User: The target is molybdenum cofactor biosynthesis protein A from Prosthecochloris.

Target sequence: MNSGISSRRALVVRGEELLSALPVGGMLKQSFVDYPGMISAVLYTIGCNMRCSYCHNPGLVLPGLIRVQPRVDASDAARWIVRNRELLDAVVLTGGEPTLHSVLPELCAWLHELGVKVKLDTNGTSPGMLGALLASGAIDAVAMDVKAPLELECYRKVVGARFSSGMLEAVAESIHLLCRASRHVGVEFRSTLSTTLHDREAIAAMQSLVPFPLKLQKVRDEVMLQKELEKIIAARN

Starting minibinder: MSRKDKIRIFKKLLRQYNKFLRRFEEGGDSESESSKDALESLFSAFRDFAEENLDDLDSIVEGAGLSPDEEKVYEIFLRELES

Backbone model:
């Protein structure tokens, strides 16, 4: 309860250090929907190992767009989170793919030191990182995307041709990990559906991968990675 | 989000708003940028919550079972929202 001004400064310095090492391309200071029942801040991390055609965050994914997007200032973000830690119930880590950042466990630990819960959004391609986060108690909730049936060509159709069989095995392993963890951690599996990418058989196959209902989302047309790629290709001509 | 969740969030926002409003009224906030920033952030979050739940806000407030002191704080918030 005692206000440790020097303690607050130390927390801010540590947070700035971590958020400098894990670059953030966007921040939402308050959300009531990204972690239902929680007052949450949302951090949109930069970088993704997928190229989903319907991605609504191309500025966090496509290298050309990443280079020209303003970044969230690490000092400002850290100060805001520390100052508002009594208001916040949680921080949601999302954006591109947060598990690509090696400092992610340390960032989660810092948030927990502040008394703030952590929710992770992930595409499931890093089961080693996910397993470490789960084993150390670093995260309180996980939402994992299931993008297609667990068949290589089905996945490539959605996330791009560079998706490998090793990545497919990683996704399968992550599903298994999260099913076991669901007894202790809030777990949600969700799928973004497109009529051009997913038919009824595909949806049924995706649902069979998990022991509880998938949260189904529809593709939105407003801002998508595929549209940005088409602009880049058109500009070369 | 459930009605129970909305009531919990409302009560948390109101309690935090009251906490920083009292600090502001006691004259400490003119000397502290962090207190002023915190109050502004709290008002913004409370405003966003009220706007997102406008259709059932009366039901949420009723369900919160506010004390007379809490009702006064909510009235202050409503006046600030209208200005």
């Amino acid at each position: 309860m005692n206000s440790g001004i020097s303690s607050r400064r130390a927390l801010v310095v540590r947070g700035e250090e971590l958020l400098s090492a894990l670059p953030v391309g966007g921040m939402l200071k308050q959300s009531f929907v990204d972690y239902p029942g929680m007052i949450s801040a949302v951090l949109y991390t930069i970088g993704c190992n997928m190229r989903c055609s319907y991605c609504h965050n191309p500025g966090l994914v496509l290298p050309g767009l990443i280079r020209v997007q303003p970044r969230v200032d690490a000092s400002d973000a850290a100060r805001w989170i520390v100052r508002n830690r009594e208001l916040l119930d949680a921080v949601v880590l999302t954006g591109g793919e947060p598990t690509l950042h090696s400092v992610l466990p340390e960032l989660c630990a810092w948030l927990h030191e502040l008394g703030v819960k952590v929710k992770l959004d992930t595409n499931g391609t890093s089961p080693g990182m996910l397993g470490a986060l789960l084993a150390s108690g670093a995260i309180d909730a996980v939402a994992m995307d299931v993008k297609a049936p667990l068949e290589l060509e089905c996945y490539r159709k959605v996330v791009g041709a560079r998706f490998s069989s090793g990545m497919l095995e990683a996704v399968a392993e992550s599903i298994h990990l999260l099913c076991r963890a669901s007894r202790h951690v809030g777990v949600e599996f969700r799928s973004t559906l497109s009529t051009t990418l997913h038919d009824r058989e595909a949806i049924a196959a995706m649902q069979s991968l998990v022991p509880f209902p998938l949260k189904l989302q529809k593709v939105r047309d407003e801002v998508m990675l595929q549209k940005e790629l088409e602009k880049i290709i058109a500009a070369r001509n | 989000m459930s009605r129970k969740d909305k009531i919990r969030i409302f009560k948390k926002l109101l309690r935090q708003y009251n906490k920083f409003l009292r600090r502001f009224e006691e004259g400490g906030d003119s000397e502290s940028e962090s207190s002023k920033d915190a109050l502004e952030s709290l008002f913004s979050a409370f405003r966003d919550f009220a706007e997102e739940n406008l259709d059932d806000l009366d039901s949420i407030v009723e369900g919160a079972g506010l004390s007379p002191d809490e009702e006064k704080v909510y009235e202050i918030f409503l006046r600030e929202l209208e200005s």

Expert: Every structure here, and every gain, loss or lack of change in binding, is a computed estimate rather than a measurement.

User: Is binding impaired by threonine in place of the binder's Asp5, together with phenylalanine in place of Arg8?

Expert: Yes, it is predicted to be impaired. In the starting binder's first helix, Asp5 rests against the target's Gly37, while Arg8 hydrogen-bonds to that glycine's backbone and forms a salt bridge with the target's Asp89. Phenylalanine's side chain can do neither of arginine's jobs, but the mutant has no reliable pose, so the blame cannot be divided. The starting design remains the current lead.

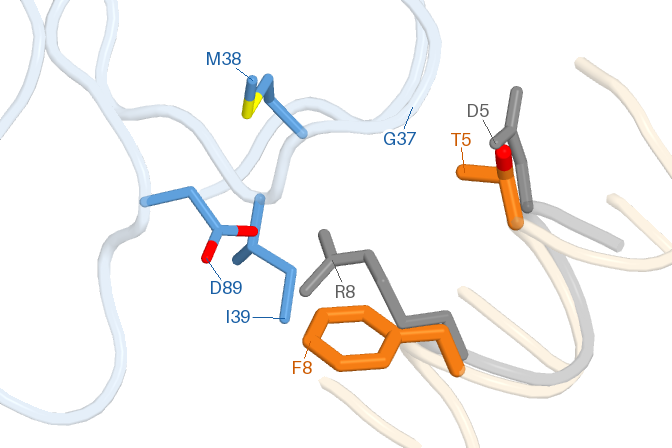
Phe8 and Thr5, overlaid on the starting pose near the target's Gly37 and Asp89, with old side chains gray, new ones orange and target residues blue. Only one of the repeated predictions is pictured each time, with dashes for its possible hydrogen bonds; the discussion ignores those that don't recur across predictions.

User: Is binding diminished with arginine in place of Ala38 and asparagine in place of Asp48?

Expert: No, the prediction is that it is enhanced. Both sit on the binder's second helix. Ala38 makes no lasting contact, whereas the longer arginine reaches the target's Arg83 backbone with a hydrogen bond and Glu86 with a salt bridge. Residue 48 only grazes the target's Gln30 and Phe32 either way. Arginine looks the likelier contributor, though it is not tested alone. Both edits enter the current lead.

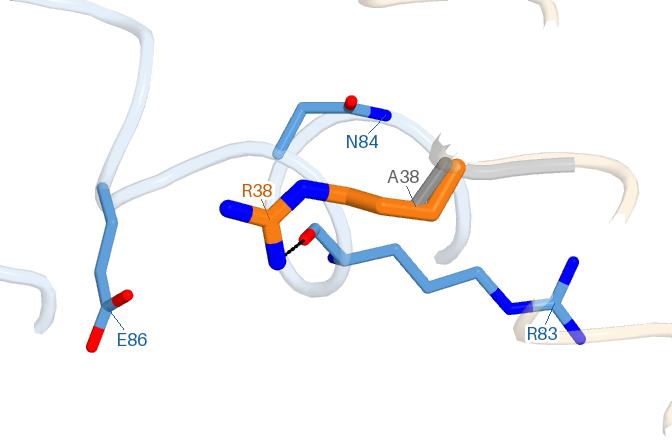
Arginine in place of Ala38, with the target's Arg83, Asn84 and Glu86.

User: If you tried histidine in place of Ile9 and glutamate in place of Asp37, what would you anticipate?

Expert: A large predicted decline, with no dependable pose. The binder's Ile9 packs against the target's Phe32, Gly37 and Ile39, a largely nonpolar patch that may suit polar histidine poorly. The binder's Asp37 forms a salt bridge with the target's Arg83, and glutamate keeps the charge but lengthens the reach. Either edit could be responsible, and neither is kept.

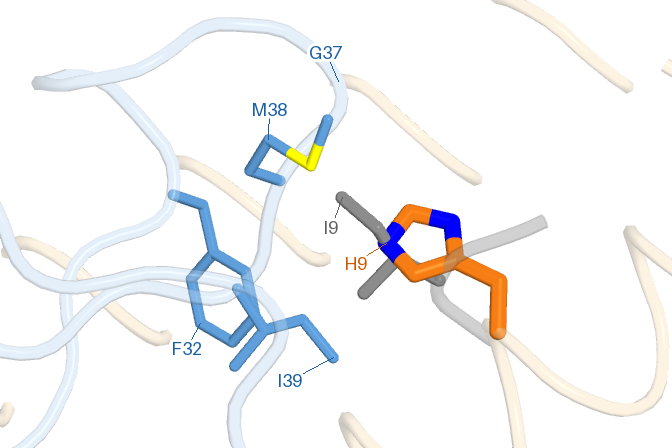
Histidine in place of Ile9, with the target's Phe32, Gly37, Met38 and Ile39.

User: State how tyrosine in place of both Gln16 and Ala45 alters the interaction.

Expert: It leaves the modelled interaction about the same. On the first helix, Gln16 touches the target's Glu86; tyrosine adds a hydrogen bond to that residue's backbone and packs on the target's Leu87. At 45, tyrosine keeps alanine's contact with the target's Gln30, reaches Trp80 and Leu87, and hydrogen-bonds to the Lys29 backbone. However, the binder's Asp37 loses its salt bridge and its Arg38 lies near the target's like-charged Arg83, which may offset the gains. The current lead stands.

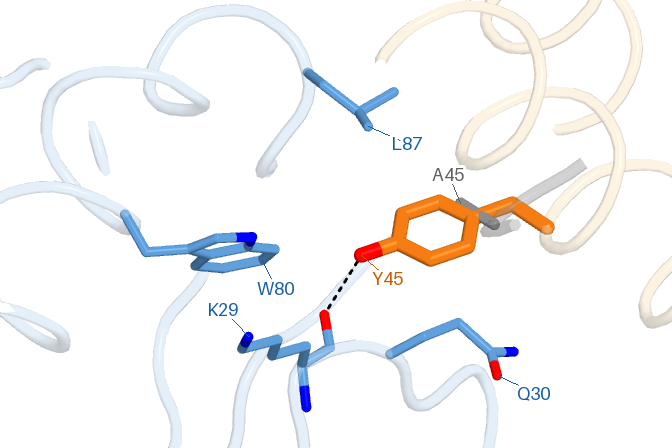
Tyrosine in place of Ala45, with the target's Lys29, Gln30, Trp80 and Leu87.

User: What happens if we go with alanine in place of Arg8 and valine in place of Ala45?

Expert: Predicted binding is roughly unchanged. Alanine gives up Arg8's links to the target's Gly37 and Asp89, while valine extends the packing at 45 from the target's Gln30 to Phe32 and Leu87. Losses and gains may cancel, but Arg8 appears dispensable at least in this combination. Neither edit is carried forward.

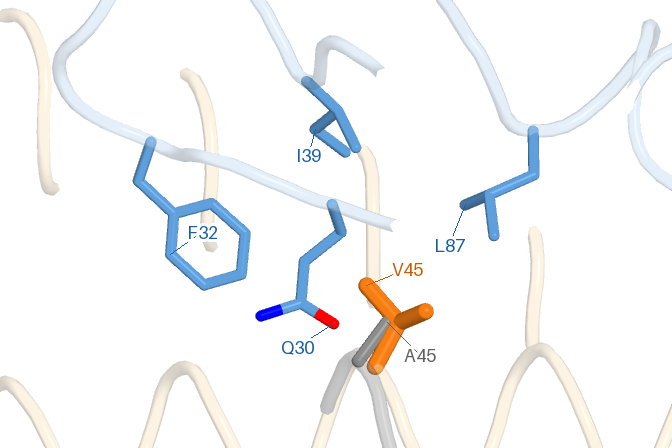
Valine in place of Ala45, with the target's Gln30, Phe32, Ile39 and Leu87.

User: Is binding impaired by arginine in place of Lys12?

Expert: Yes, severely in the prediction, and no trustworthy pose emerges. From the binder's first helix, Lys12 packs against the target's Ile39, Leu87 and Asp89, hydrogen-bonds to the Leu87 backbone and forms a salt bridge with Asp89. Arginine keeps the charge, so its broader, flatter tip may be a poorer match for this spot. Lysine stays.

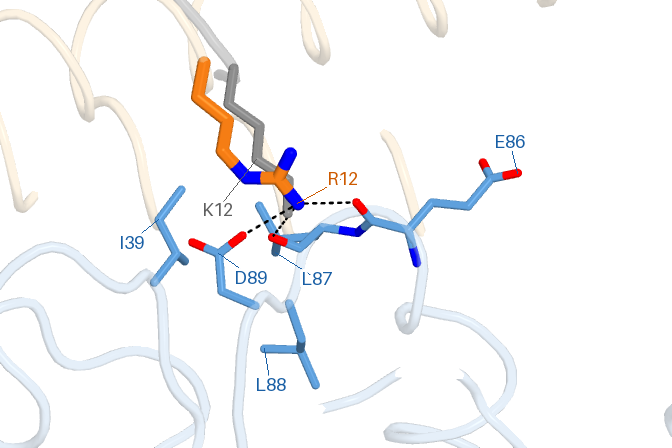
Arginine in place of Lys12, with the target's Ile39, Leu87 and Asp89.

User: Is binding diminished with glutamine in place of Asn48?

Expert: No, it is computed to be enhanced. Asparagine only brushes the target's Gln30 and Phe32. Glutamine hydrogen-bonds to both the backbone and side chain of Gln30 and packs against Phe32, and the binder's Leu13 also gains contact with that ring. One extra methylene seems to bring the amide within reach of this target loop. Gln48 joins the current lead.

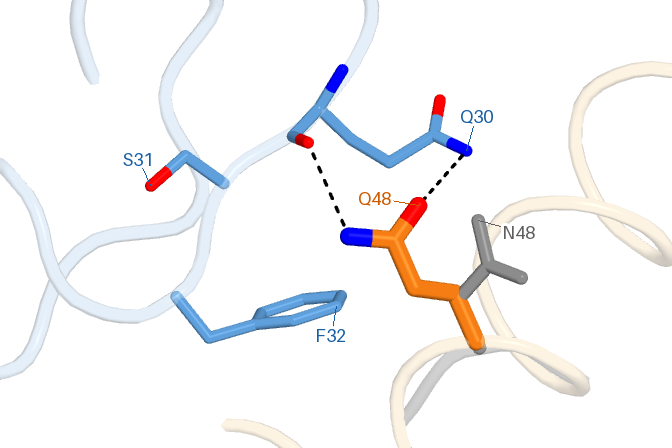
Glutamine in place of Asn48, with the target's Gln30, Ser31 and Phe32.

User: What would you anticipate from arginine in place of Gln16 and leucine in place of Phe77?

Expert: A predicted improvement. Where Gln16 touches the target's Glu86, arginine packs on Leu87, hydrogen-bonds to its backbone and pairs with Asp89. Its neighbors on the binder rearrange: Arg8 loses its bonds to the target's Gly37 and Asp89, and Lys12 shifts its backbone hydrogen bond from the target's Leu87 to Gly37. Residue 77, on the third helix, has no stable target contact in either form, so its share is unknown. Both edits are kept.

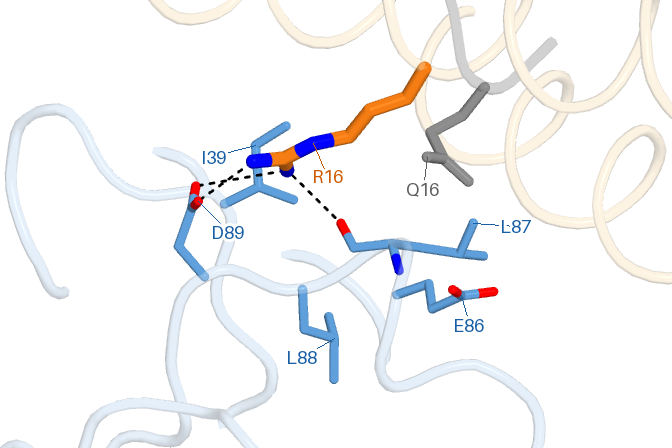
Arginine in place of Gln16, with the target's Glu86, Leu87 and Asp89.

User: State how isoleucine in place of Arg38 alters the interaction.

Expert: The modelled interaction is enhanced. In the current lead, the binder's Arg38 pairs with the target's Glu86 but also lies close to the target's own Arg8. Isoleucine gives up the salt bridge and packs against Glu86 instead. It plausibly offers more contact than the original alanine without arginine's repulsion. Ile38 is carried forward.

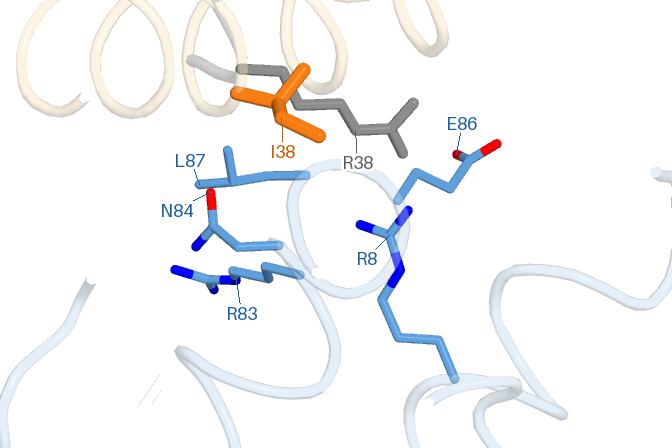
Isoleucine in place of Arg38, with the target's Arg8, Arg83 and Glu86.

User: What happens if we go with tyrosine in place of Ser44 and aspartate in place of Glu52?

Expert: Predicted binding gets weaker. On the binder's second helix, Ser44 skims the target's Gln30, and tyrosine finds no lasting contact. Residue 52 only grazes the target's Phe32 before and after. Such small contact changes don't explain the decline, and both edits are dropped.

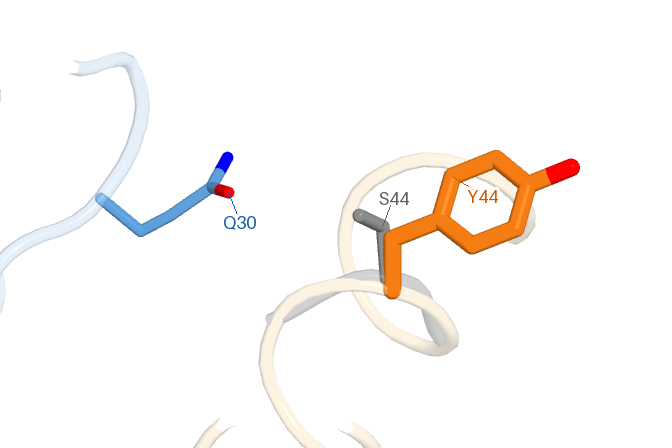
Tyrosine in place of Ser44, with the target's Gln30.

User: With the current lead as it now stands, is binding impaired by arginine in place of Lys12?

Expert: Yes, it is predicted to be impaired, though less severely than before. Arginine reproduces lysine's hydrogen bond to the target's Gly37 backbone, its packing on Ile39 and its salt bridge with Asp89, and adds packing on Asp89. The contacts don't account for the loss, but lysine is preferred in both backgrounds and stays.

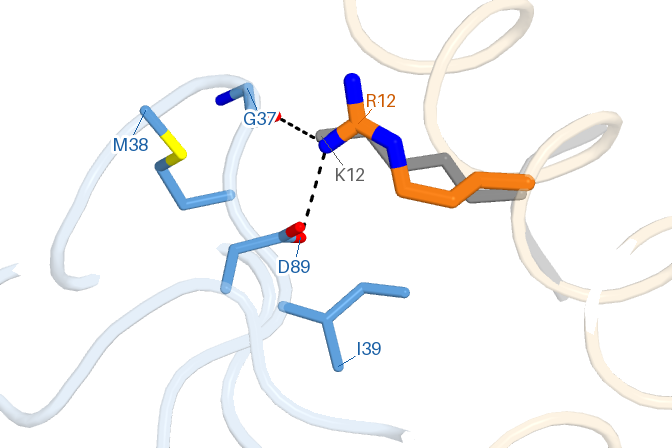
Arginine in place of Lys12, with the target's Gly37, Met38, Ile39 and Asp89.

User: Is binding diminished with leucine in place of both Arg16 and Asp37?

Expert: No, the models have it enhanced. Leu16 trades arginine's bonds to the target's Leu87 and Asp89 for packing on Glu86. The binder's Asp37 by now only brushes the target's Asn84, whereas leucine packs on Arg83. The binder's Lys12 also leaves the target's Gly37 backbone to hydrogen-bond with the backbones of Glu86 and Leu87. Charged residues have nonpolar stems, which may explain why leucines suit this target helix. The edits cannot be credited separately, and both enter the current lead.

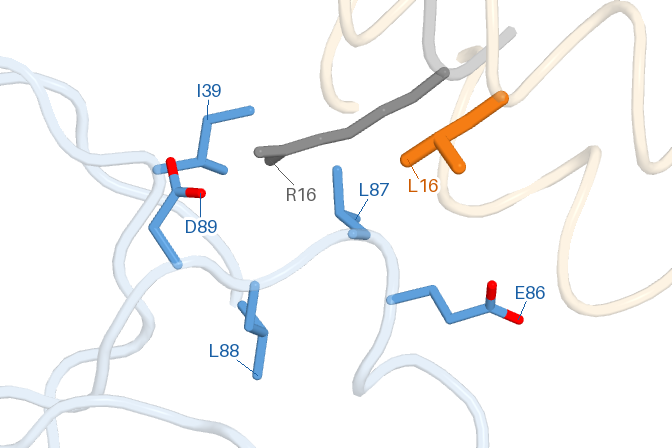
Leucine in place of Arg16, with the target's Glu86, Leu87 and Asp89.

User: If you tried tyrosine in place of Ser34, what would you anticipate?

Expert: Essentially no change in predicted binding. Ser34, on the binder's second helix, has no consistent contact, while tyrosine packs against the target's Arg8 and Arg83. The binder's Ile9 meanwhile loses touch with the target's Gly37, perhaps cancelling the benefit. Serine stays.

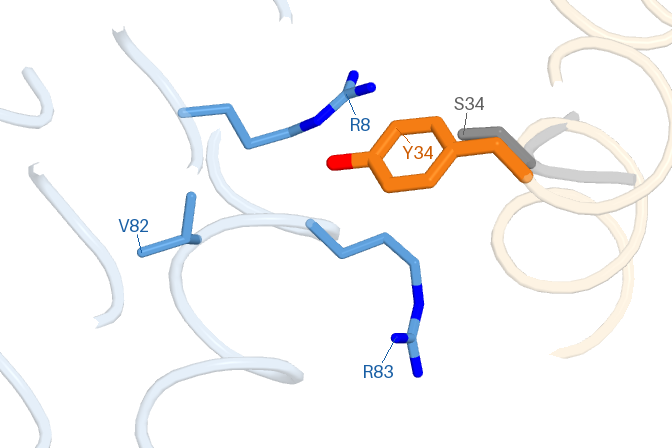
Tyrosine in place of Ser34, with the target's Arg8, Val82 and Arg83.

User: State how glutamate in place of Asp5, together with tyrosine in place of Ser34, alters the interaction.

Expert: The computed interaction is essentially unaltered. Glutamate rests on the target's Gly37 just as aspartate does, and tyrosine again meets the target's Arg8 and Arg83, this time with no contact lost elsewhere. That suggests the added packing simply counts for little. Neither edit is kept.

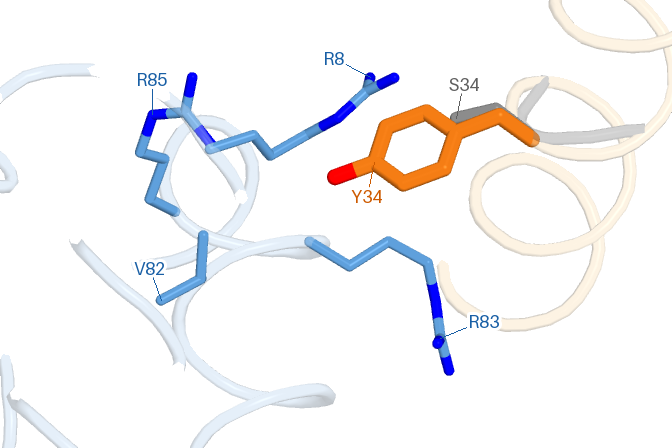
Tyrosine in place of Ser34, with the target's Arg8, Val82, Arg83 and Arg85.

User: What happens with just glutamate in place of Asp5?

Expert: Nothing much; predicted binding holds level. Both acids lie against the target's Gly37 without forming a salt bridge, so the extra length seems to offer nothing. The current lead keeps Asp5.

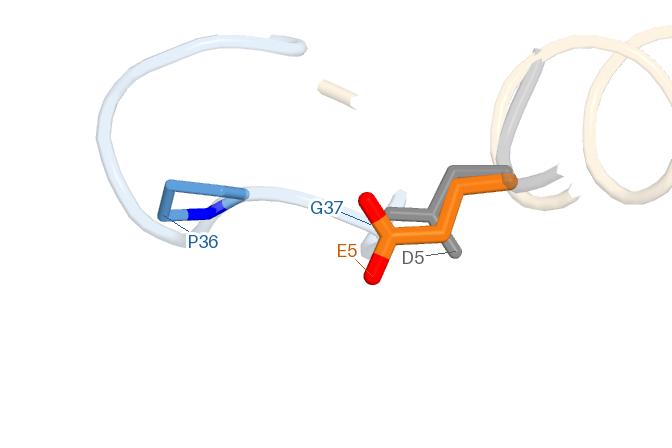
Glutamate in place of Asp5, with the target's Pro36 and Gly37.

User: Is binding impaired by proline in place of Asp58 and glutamine in place of Glu70?

Expert: No, it is expected to be preserved. These positions, on the binder's second and third helices, make no sustained target contact before or after. Proline can disrupt a helix, but no cost shows here. Neither edit is adopted.

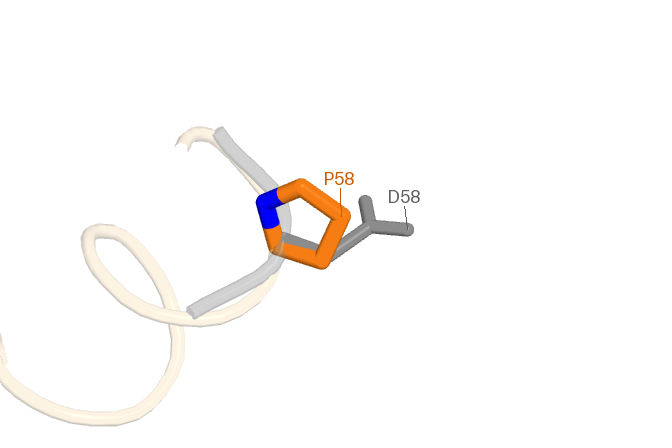
Proline in place of Asp58, with no target residue near enough to draw.

User: Is binding diminished with glutamate in place of Asp5 and methionine in place of Leu37?

Expert: No, it is predicted to be about the same. Glutamate keeps the contact with the target's Gly37, and methionine packs on the target's Arg83 as leucine does, suggesting that either nonpolar side chain serves. The current lead is unchanged.

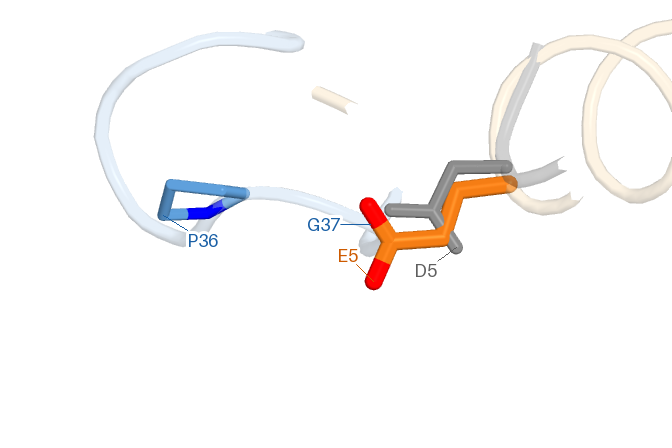
Glutamate in place of Asp5, with the target's Pro36 and Gly37.

User: Which design comes out best overall?

Expert: The current lead, which differs from the start by Leu16, Leu37, Ile38, Gln48 and Leu77. It is predicted to bind far better, with a confidently modelled interface.

Its sequence is: MSRKDKIRIFKKLLRLYNKFLRRFEEGGDSESESSKLILESLFSAFRQFAEENLDDLDSIVEGAGLSPDEEKVYEILLRELES

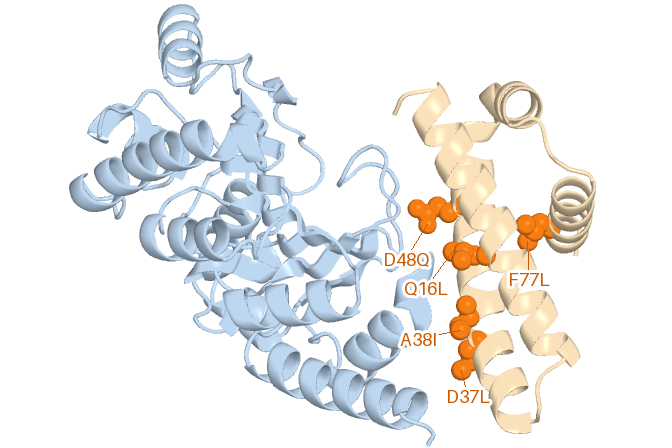
The final complex, with the target pale blue, the binder pale orange and side chains that differ from the start as orange spheres.

User: What does this target want from a binder?

Expert: The predictions favor lysine at binder position 12, pairing with the target's Asp89 and hydrogen-bonding to the backbones of Glu86 and Leu87. They also favor glutamine at 48, long enough to bond with the target's Gln30 and pack on Phe32.

Around these, the preferred side chains are largely nonpolar. The binder's Ile9, Leu13 and Phe49 cover the target's Phe32 and Ile39, and its Leu42 and Ala45 meet Leu87, though none of these is tested alone. Along the target's Arg83 and Glu86, the models favor leucine at binder position 16, leucine or methionine at 37 and isoleucine at 38, with the binder's Lys19 supplying a salt bridge to Glu86.

The predictions argue against arginine at 12, and against keeping a positive charge at 38 near the target's arginines. They also disfavor three pairs: Thr5 with Phe8, His9 with Glu37, and Tyr44 with Asp52. Extra contact is not enough in itself, since mutants with tyrosine at 34, or at 16 and 45, touch more of the target for no predicted gain.